# Shaping an antibody interface against ribonuclease VapC

Target, bacterial ribonuclease VapC: MAAPDGLLDTNILVYAFTTDPRCATAEKLLAKGCLVSVQGLNEFANVAHRKLGMSWSEIGDALTIIRTLCPRILPLDVETHAEAVAQAGRHGLSFYDALVIAAALRANCATLWSEDMQHGRIIDGRLRILNPFAVE

Starting antibody Fv: VH: QVQLVQSGAEVKKPGASVKVSCKASGYTFTDDLIHWVRQAPGQGLEWMGYIDPETDVTKYNEKFKGKATMTSDTSASTAYMELSSLRSDDTAVYYCAREKNYLPALDYWGQGTTVTVSS VL: DIVMTQSPSTLSASVGDRVTITCKASQSIFSSLAWYQQKPGKAPKLLISDASTLQSGVPSRFSGSGSGTEFTLTISSLQPDDFATYFCQQVVEFPWTFGQGTKLEIK

Structure prediction before any mutation:
């Protein structure tokens, strides 16, 4: 059985810890055991503190849940950063979108799960960006 | 208008190879992916894989790895699928189909190529 | 691999009928489902993407609904041109997989 082939963008992680209707779908993606990146965990901690008002104790508990459900954690490294610069130039992407895409490409993901990017976009013939909340 | 036109029917003996072509028109060939789907007689549809003509990246259904080889010629706006070491259970209609960027689906299909493998 | 199961396998109906075809996925595919129509000797034709988005040129009597694991294709008033085999397909992960098909026949 191949490992899960999808990377979760930060917005998916955030929804899983809210009362938003999208929480149920976000939880299903976490339960699949998708990949997450250290950068995604960093951004989650920042958003959880600043936007959700979570204490650092609550954030620590949430991060433990995320790491338990998604045990494959992609490191933050210079090679991913260099790839992000190339992707931003090639596709006209914002740098943070390019960084997430670069992480997914370097991990050989087939799917990047994100609400904030263009649904169905194909990157370099290898990576599909899918919005799990794309309904009519 | 988008159109995919495939090469004609083939009759082959076991052990032979066949190369099916899929010529695209009505769009920029390198913008979108070409998938291959087979349909054995009286049966449903089975996804075989795709090629990205821009990058030559391929993805194969594991079932067809080693059996099928997908290539493209951007100057001719044509995708190819070669089937090797043909067996009687490779008898099927083989379709090419386009996956448009920003649309996870197969929106235009070729007319199909019947490959018959008989002794 | 995600198994897509359609029901019924064969459906007999008359012109003017409302028909519903069901597609079930073995695991959640969210809304990443396409519906195709295939007539004998012809290639499949895309009807619906993303579970409910009607493709350009497809008559409005066709509609799709559902999310997660259960999806339906509905034809509100069956026309002679609609007698065909219908396939669902998941496009969430590789290998992409199709349902076994539903043959819609004249009663």
């Amino acid at each position: 059985m191949a490992a899960p082939d999808g990377l979760l963008d930060t917005n998916i992680l955030v929804y899983a810890f809210t009362t938003d209707p999208r929480c149920a779908t976000a939880e299903k993606l976490l339960a699949k055991g998708c990949l997450v990146s250290v950068q995604g965990l960093n951004e989650f901690a920042n958003v959880a503190h600043r936007k959700l008002g979570m204490s650092w104790s609550e954030i620590g508990d949430a991060l433990t849940i995320i790491r338990t459900l998604c045990p494959r954690i992609l490191p933050l490294d210079v090679e991913t950063h260099a790839e992000a610069v190339a992707q931003a130039g090639r596709h006209g992407l914002s740098f943070y979108d390019a960084l997430v895409i670069a992480a997914a490409l370097r991990a050989n993901c087939a799917t990047l799960w994100s609400e904030d990017m263009q649904h169905g976009r194909i990157i370099d013939g290898r990576l599909r960006i899918l919005n799990p909340f794309a309904v009519e | 208008q988008v159109q995919l036109v495939q090469s004609g029917a083939e009759v082959k003996k076991p052990g032979a190879s066949v190369k099916v072509s899929c010529k695209a028109s009505g769009y920029t060939f390198t913008d979108d992916l070409i998938h291959w789907v087979r349909q054995a007689p009286g049966q449903g549809l089975e996804w075989m894989g795709y090629i990205d003509p821009e990058t030559d990246v391929t993805k194969y259904n594991e079932k067809f790895k080693g059996k099928a080889t997908m290539t493209s010629d951007t100057s001719a706006s044509t995708a190819y699928m070669e089937l090797s070491s043909l067996r009687s259970d490779d008898t099927a209609v083989y379709y090419c189909a386009r996956e448009k960027n920003y649309l996870p689906a197969l929106d235009y299909w070729g007319q199909g190529t019947t490959v018959t493998v008989s002794s | 691999d995600i198994v897509m199961t359609q029901s019924p396998s064969t459906l007999s109906a008359s012109v003017g009928d409302r028909v519903t075809i069901t597609c079930k996925a073995s695991q959640s595919i969210f809304s990443s489902l396409a519906w195709y129509q295939q007539k004998p000797g012809k290639a499949p034709k895309l009807l619906i993407s993303d579970a409910s988005t009607l493709q350009s040129g497809v008559p409005s009597r066709f509609s799709g609904s559902g999310s997660g694991t259960e999806f339906t294709l509905t034809i509100s008033s069956l026309q002679p041109d609609d007698f065909a085999t219908y396939f669902c397909q998941q496009v969430v992960e590789f290998p992409w997989t199709f349902g076994q098909g539903t043959k819609l026949e004249i009663k």

Antibody residues are labelled heavy or light and numbered sequentially along each chain. The heavy loops mainly meet VapC between Gln118 and Leu130. The light loops share that stretch and also reach VapC Trp113 and the helical face around Thr25 and Leu29. Every structure and effect described here is a prediction from a model, unverified by experiment.

Each candidate is made from, and compared with, the parent sequence, meaning the best design so far.

## CDR-H3, CDR-L3 and CDR-H2 along the target's strands

We begin by changing heavy Asn101 to Gly. The asparagine hydrogen-bonds to the backbone of VapC Ile122. The predicted effect on binding is a large decrease, and the change is dropped. No reliable pose emerges, so there are no new contacts to read. Glycine has no amide side chain to make that bond, and it may also loosen the loop.

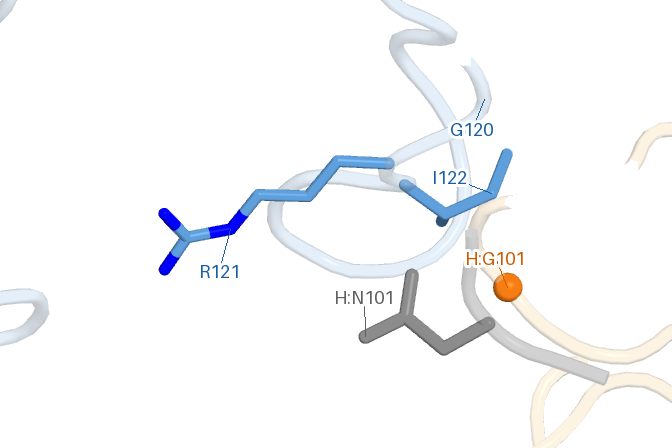
Heavy Asn101 to Gly near VapC Gly120, Arg121 and Ile122, with the old residue gray, the new one orange and the target blue. The close-ups each come from a single predicted structure, whose polar contacts are dashed; only those that persist from model to model count as bonds in the text.

Next comes light Val92 to Thr, where the valine rests against VapC Trp113. The complex is predicted to form far less readily, so valine stays. The model cannot place this antibody with confidence. Threonine nearly matches valine in shape but trades a methyl for a hydroxyl, which suggests that the tryptophan needs a nonpolar neighbour.

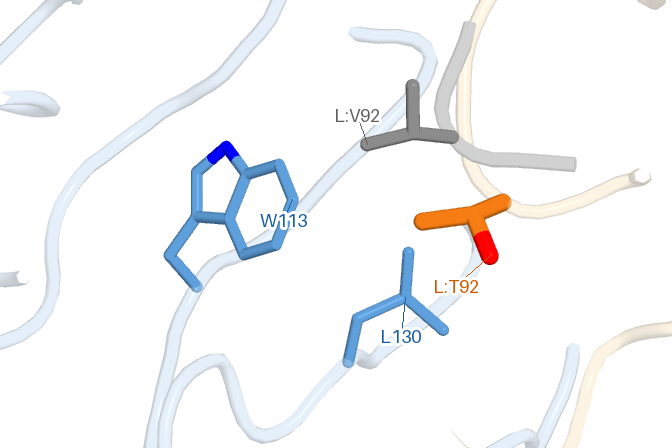
Light Val92 to Thr beside VapC Trp113 and Leu130.

Another candidate combines heavy Tyr50 to Thr with heavy Tyr102 to Val. Heavy Tyr50 lies against VapC Gly125 and hydrogen-bonds to its backbone. Heavy Tyr102 touches VapC Gln118 and Arg121, hydrogen-bonds to the latter, and pairs backbone to backbone with VapC Gly120. Think of the pair as a major downgrade to predicted binding; neither change is kept. The pose is uncertain, and this candidate cannot show which change is responsible.

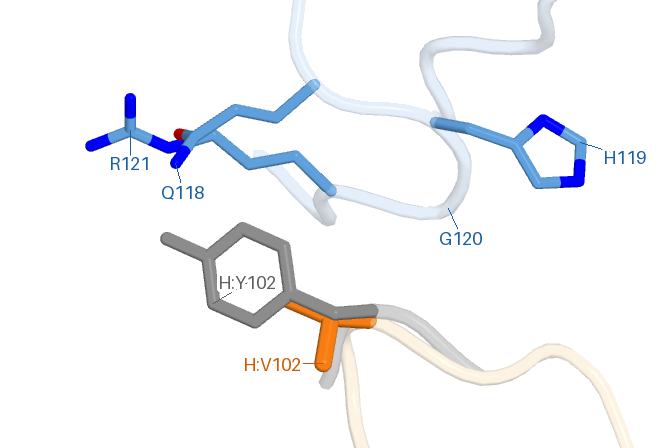
Heavy Tyr102 to Val, laid onto the parent's pose, with VapC Gln118 through Arg121.

Now we change heavy Tyr102 to Gly alone, removing the side chain that meets VapC Gln118 and Arg121. Predicted binding increases, and this becomes the parent sequence. The backbone bond to VapC Gly120 survives, while heavy Asn101 gains packing against VapC Ile122. The backbone seems to be what matters here, and glycine may let the loop settle more comfortably.

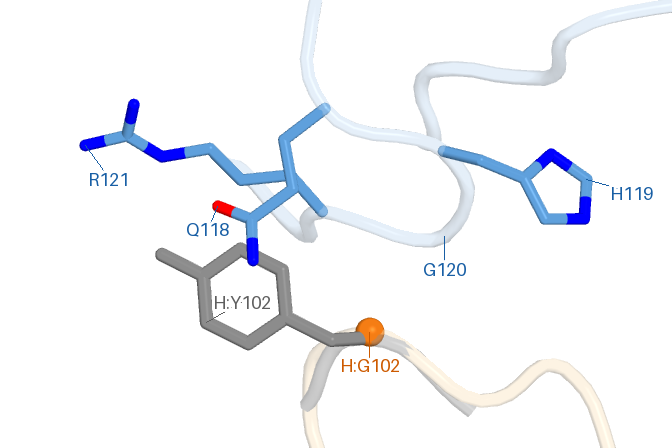
Heavy Tyr102 to Gly alongside VapC Gln118 through Arg121.

## The Lys28 helix and the Asp124 loop

In CDR-L1, we change light Ser28 to Glu. The serine only grazes VapC Lys28. The complex is expected to form more readily, and the glutamate joins the parent sequence. It lies against the lysine and forms a salt bridge with it, so added reach and complementary charge probably explain the gain.

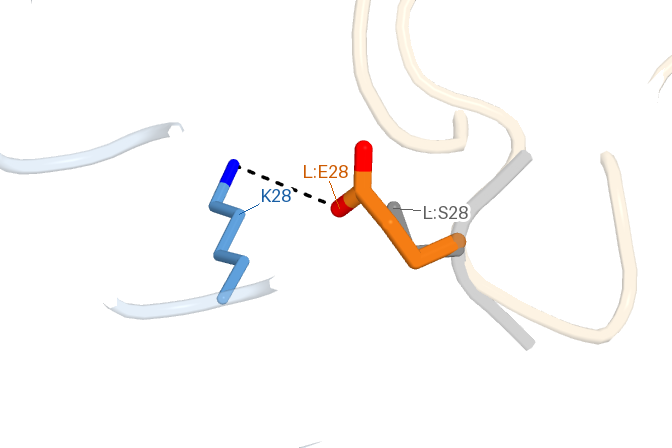
Light Ser28 to Glu next to VapC Lys28.

In CDR-H2, heavy Thr55 to Leu replaces a residue that touches VapC Asp124. Consider this a steep downgrade to modelled binding, which leaves threonine in place. Leucine still meets the aspartate, but contacts shift elsewhere: heavy Glu99 and Asn101 stop packing against VapC Ile122, and heavy Pro104 trades VapC Leu130 for Arg128. A larger, oily side chain beside a carboxylate may nudge the heavy loops out of position.

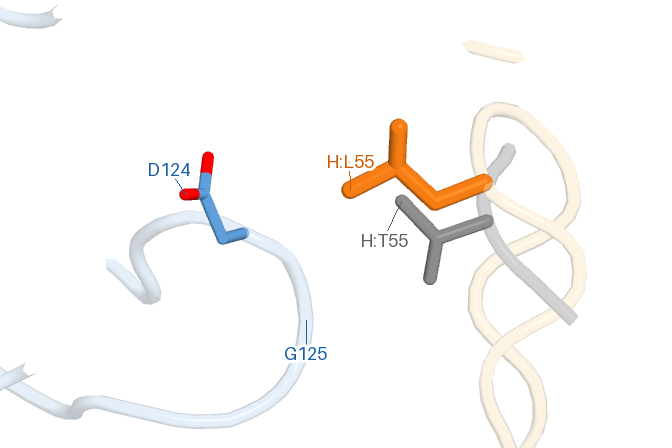
Heavy Thr55 to Leu by VapC Asp124 and Gly125.

Back at the helix, we pair light Glu28 to Gln with light Phe30 to Val. The glutamate bridges to VapC Lys28, and the phenylalanine spans VapC Thr25, Lys28, Leu29, Lys32 and Trp113. Computed binding shows a large decrease, and both changes are discarded. Glutamine touches both lysines and bonds through its backbone to VapC Lys32, but makes no salt bridge. Valine meets VapC Leu29, Trp113 and Pro132. The missing charge, the missing ring or both could be responsible.

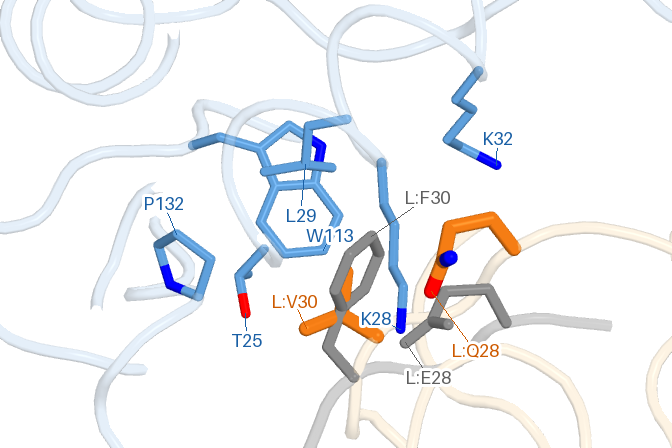
Light Glu28 to Gln and Phe30 to Val among VapC Thr25, Lys28, Leu29, Lys32, Trp113 and Pro132.

## The surface around Ile122 and Arg128

Heavy Leu33 to Trp enlarges a CDR-H1 residue that sits against VapC Ile122. The modelled complex forms far less readily, so leucine remains. Tryptophan keeps that contact and adds VapC Gly125, Arg126 and Arg128, yet heavy Thr55, Glu99 and Pro104 each lose a contact. The bulky ring probably makes room for itself at its neighbours' expense.

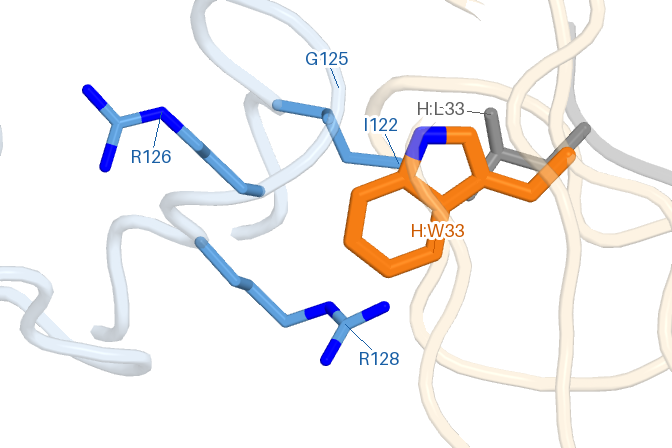
Heavy Leu33 to Trp with VapC Ile122, Gly125, Arg126 and Arg128.

Heavy Glu99 to Gln alters a residue that touches VapC Ile122 and forms a salt bridge with VapC Arg128. Think of it as a severe downgrade to predicted binding; the parent sequence stands. No dependable pose is available to inspect. Because glutamine keeps the size but lacks the charge, losing the salt bridge is the likely cause.

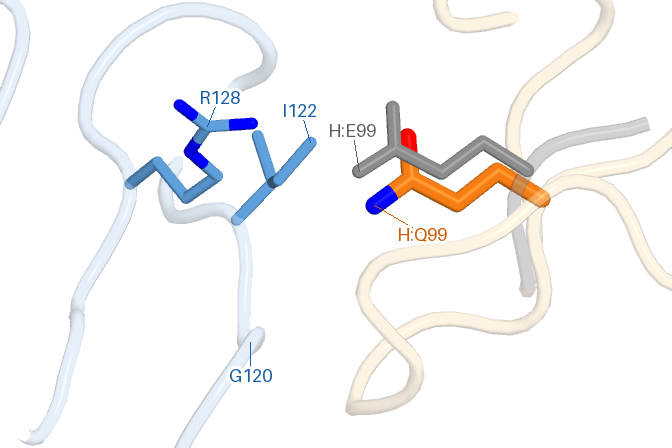
Heavy Glu99 to Gln near VapC Gly120, Ile122 and Arg128.

With heavy Leu33 to His, we revisit the leucine on VapC Ile122. The predicted effect is a decrease in binding, and leucine is again retained. Histidine touches VapC Ile122 and Gly125 and hydrogen-bonds to Arg128. However, heavy Asp52 loses its bond to VapC Gly125, and heavy Thr55 leaves VapC Asp124. Both rings tried here seem to disturb CDR-H2, so judge a new contact alongside what it displaces.

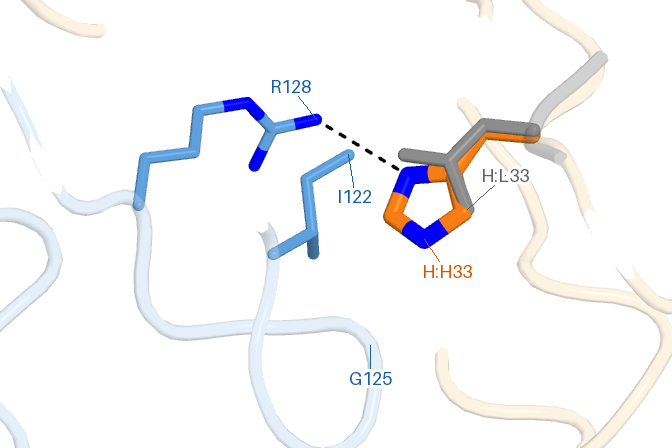
Heavy Leu33 to His with VapC Ile122, Gly125 and Arg128.

## The contacts at Leu29 and Gly125

Light Phe30 to Leu replaces the ring that spans the target's helix and Trp113. The complex is predicted to form less readily, so phenylalanine stays. Like valine earlier, leucine touches VapC Leu29, Trp113 and Pro132 but misses Thr25, Lys28 and Lys32. Being hydrophobic is apparently not enough without the ring's reach.

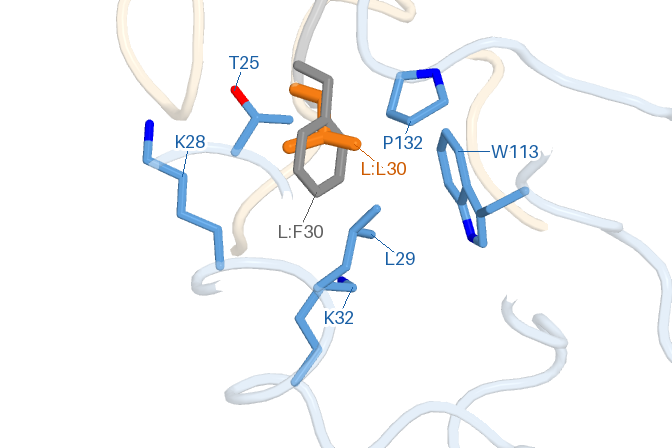
Light Phe30 to Leu among VapC Thr25, Lys28, Leu29, Lys32, Trp113 and Pro132.

Heavy Tyr50 to Arg replaces the tyrosine that both covers and hydrogen-bonds to VapC Gly125. Read this as a large downgrade to expected binding, and it is not carried forward. Arginine keeps the bond but loses the packing, and heavy Glu99 and Pro104 shed contacts too. The hydrogen bond alone seems insufficient, and a positive charge near VapC Arg128 may add repulsion.

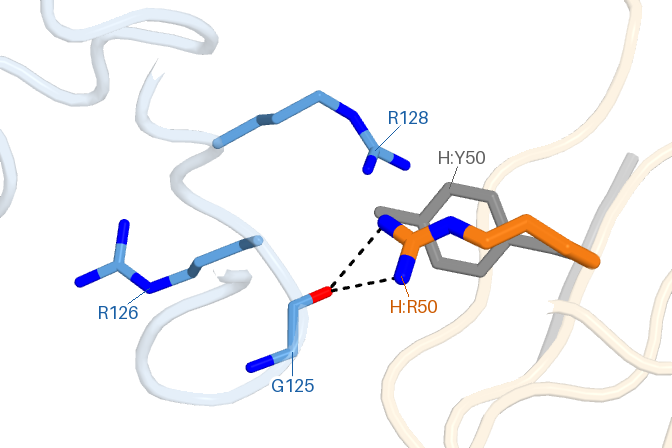
Heavy Tyr50 to Arg beside VapC Gly125, Arg126 and Arg128.

## The stretch from Ile122 to Leu130

The next candidate combines heavy Asn101 to Gln with light Ser32 to Val. The asparagine touches VapC Ile122 and bonds to its backbone, while the serine just brushes VapC Leu130. Computed binding increases, and both changes enter the parent sequence. Glutamine preserves both interactions, valine remains on the fringe of VapC Leu130, and light Trp96 now lies against VapC Arg128. These similar contacts do not clearly explain the gain, and neither change can be credited alone.

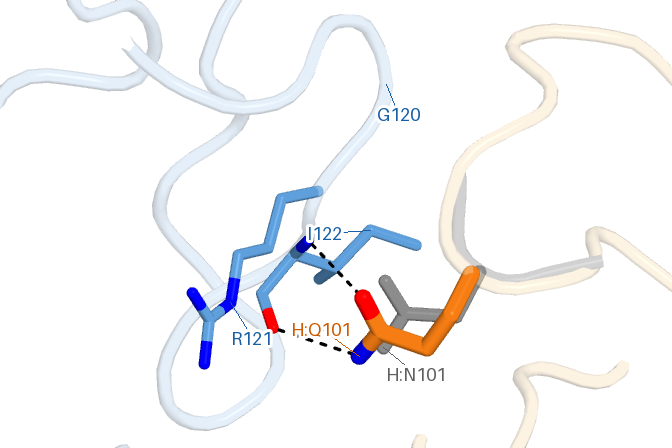
Heavy Asn101 to Gln near VapC Gly120, Arg121 and Ile122.

We then change heavy Tyr50 to Asn. In this parent, the tyrosine bonds to VapC Gly125 and rests on both it and Arg128. The complex is expected to form less readily, so tyrosine is kept. Asparagine only skims VapC Arg128, and heavy Thr55 loses VapC Asp124. The amide is probably too short to stand in for the ring and its hydroxyl.

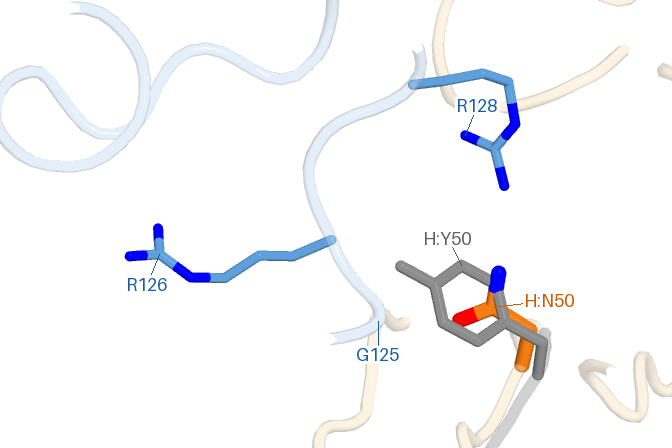
Heavy Tyr50 to Asn beside VapC Gly125, Arg126 and Arg128.

## The whole interface

The best design carries heavy Asn101 to Gln, heavy Tyr102 to Gly, light Ser28 to Glu and light Ser32 to Val. It is predicted to bind far better than the start, with a confidently modelled interface.

Its sequence: VH: QVQLVQSGAEVKKPGASVKVSCKASGYTFTDDLIHWVRQAPGQGLEWMGYIDPETDVTKYNEKFKGKATMTSDTSASTAYMELSSLRSDDTAVYYCAREKQGLPALDYWGQGTTVTVSS VL: DIVMTQSPSTLSASVGDRVTITCKASQEIFSVLAWYQQKPGKAPKLLISDASTLQSGVPSRFSGSGSGTEFTLTISSLQPDDFATYFCQQVVEFPWTFGQGTKLEIK

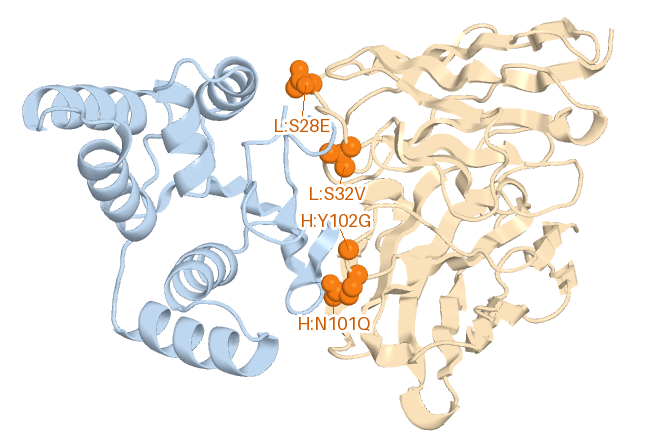
The final complex, with VapC pale blue, the antibody pale orange and the changed side chains as orange spheres.

Against VapC, the predictions favor acidic side chains at heavy 99 and light 28, facing the target's Arg128 and Lys28. They favor tyrosine at heavy 50 over VapC Gly125, and phenylalanine at light 30 between the helix and VapC Trp113. Modest nonpolar side chains suit two other spots: heavy Leu33 on VapC Ile122 and light Val92 on VapC Trp113. In CDR-H3, an amide at heavy 101 and glycine at heavy 102 engage the target's backbone.

The same predictions argue against rings at heavy 33, leucine at heavy 55, short or positive side chains at heavy 50, and glycine at heavy 101. They also disfavor neutralizing heavy Glu99, shrinking light Phe30 or putting a hydroxyl at light 92.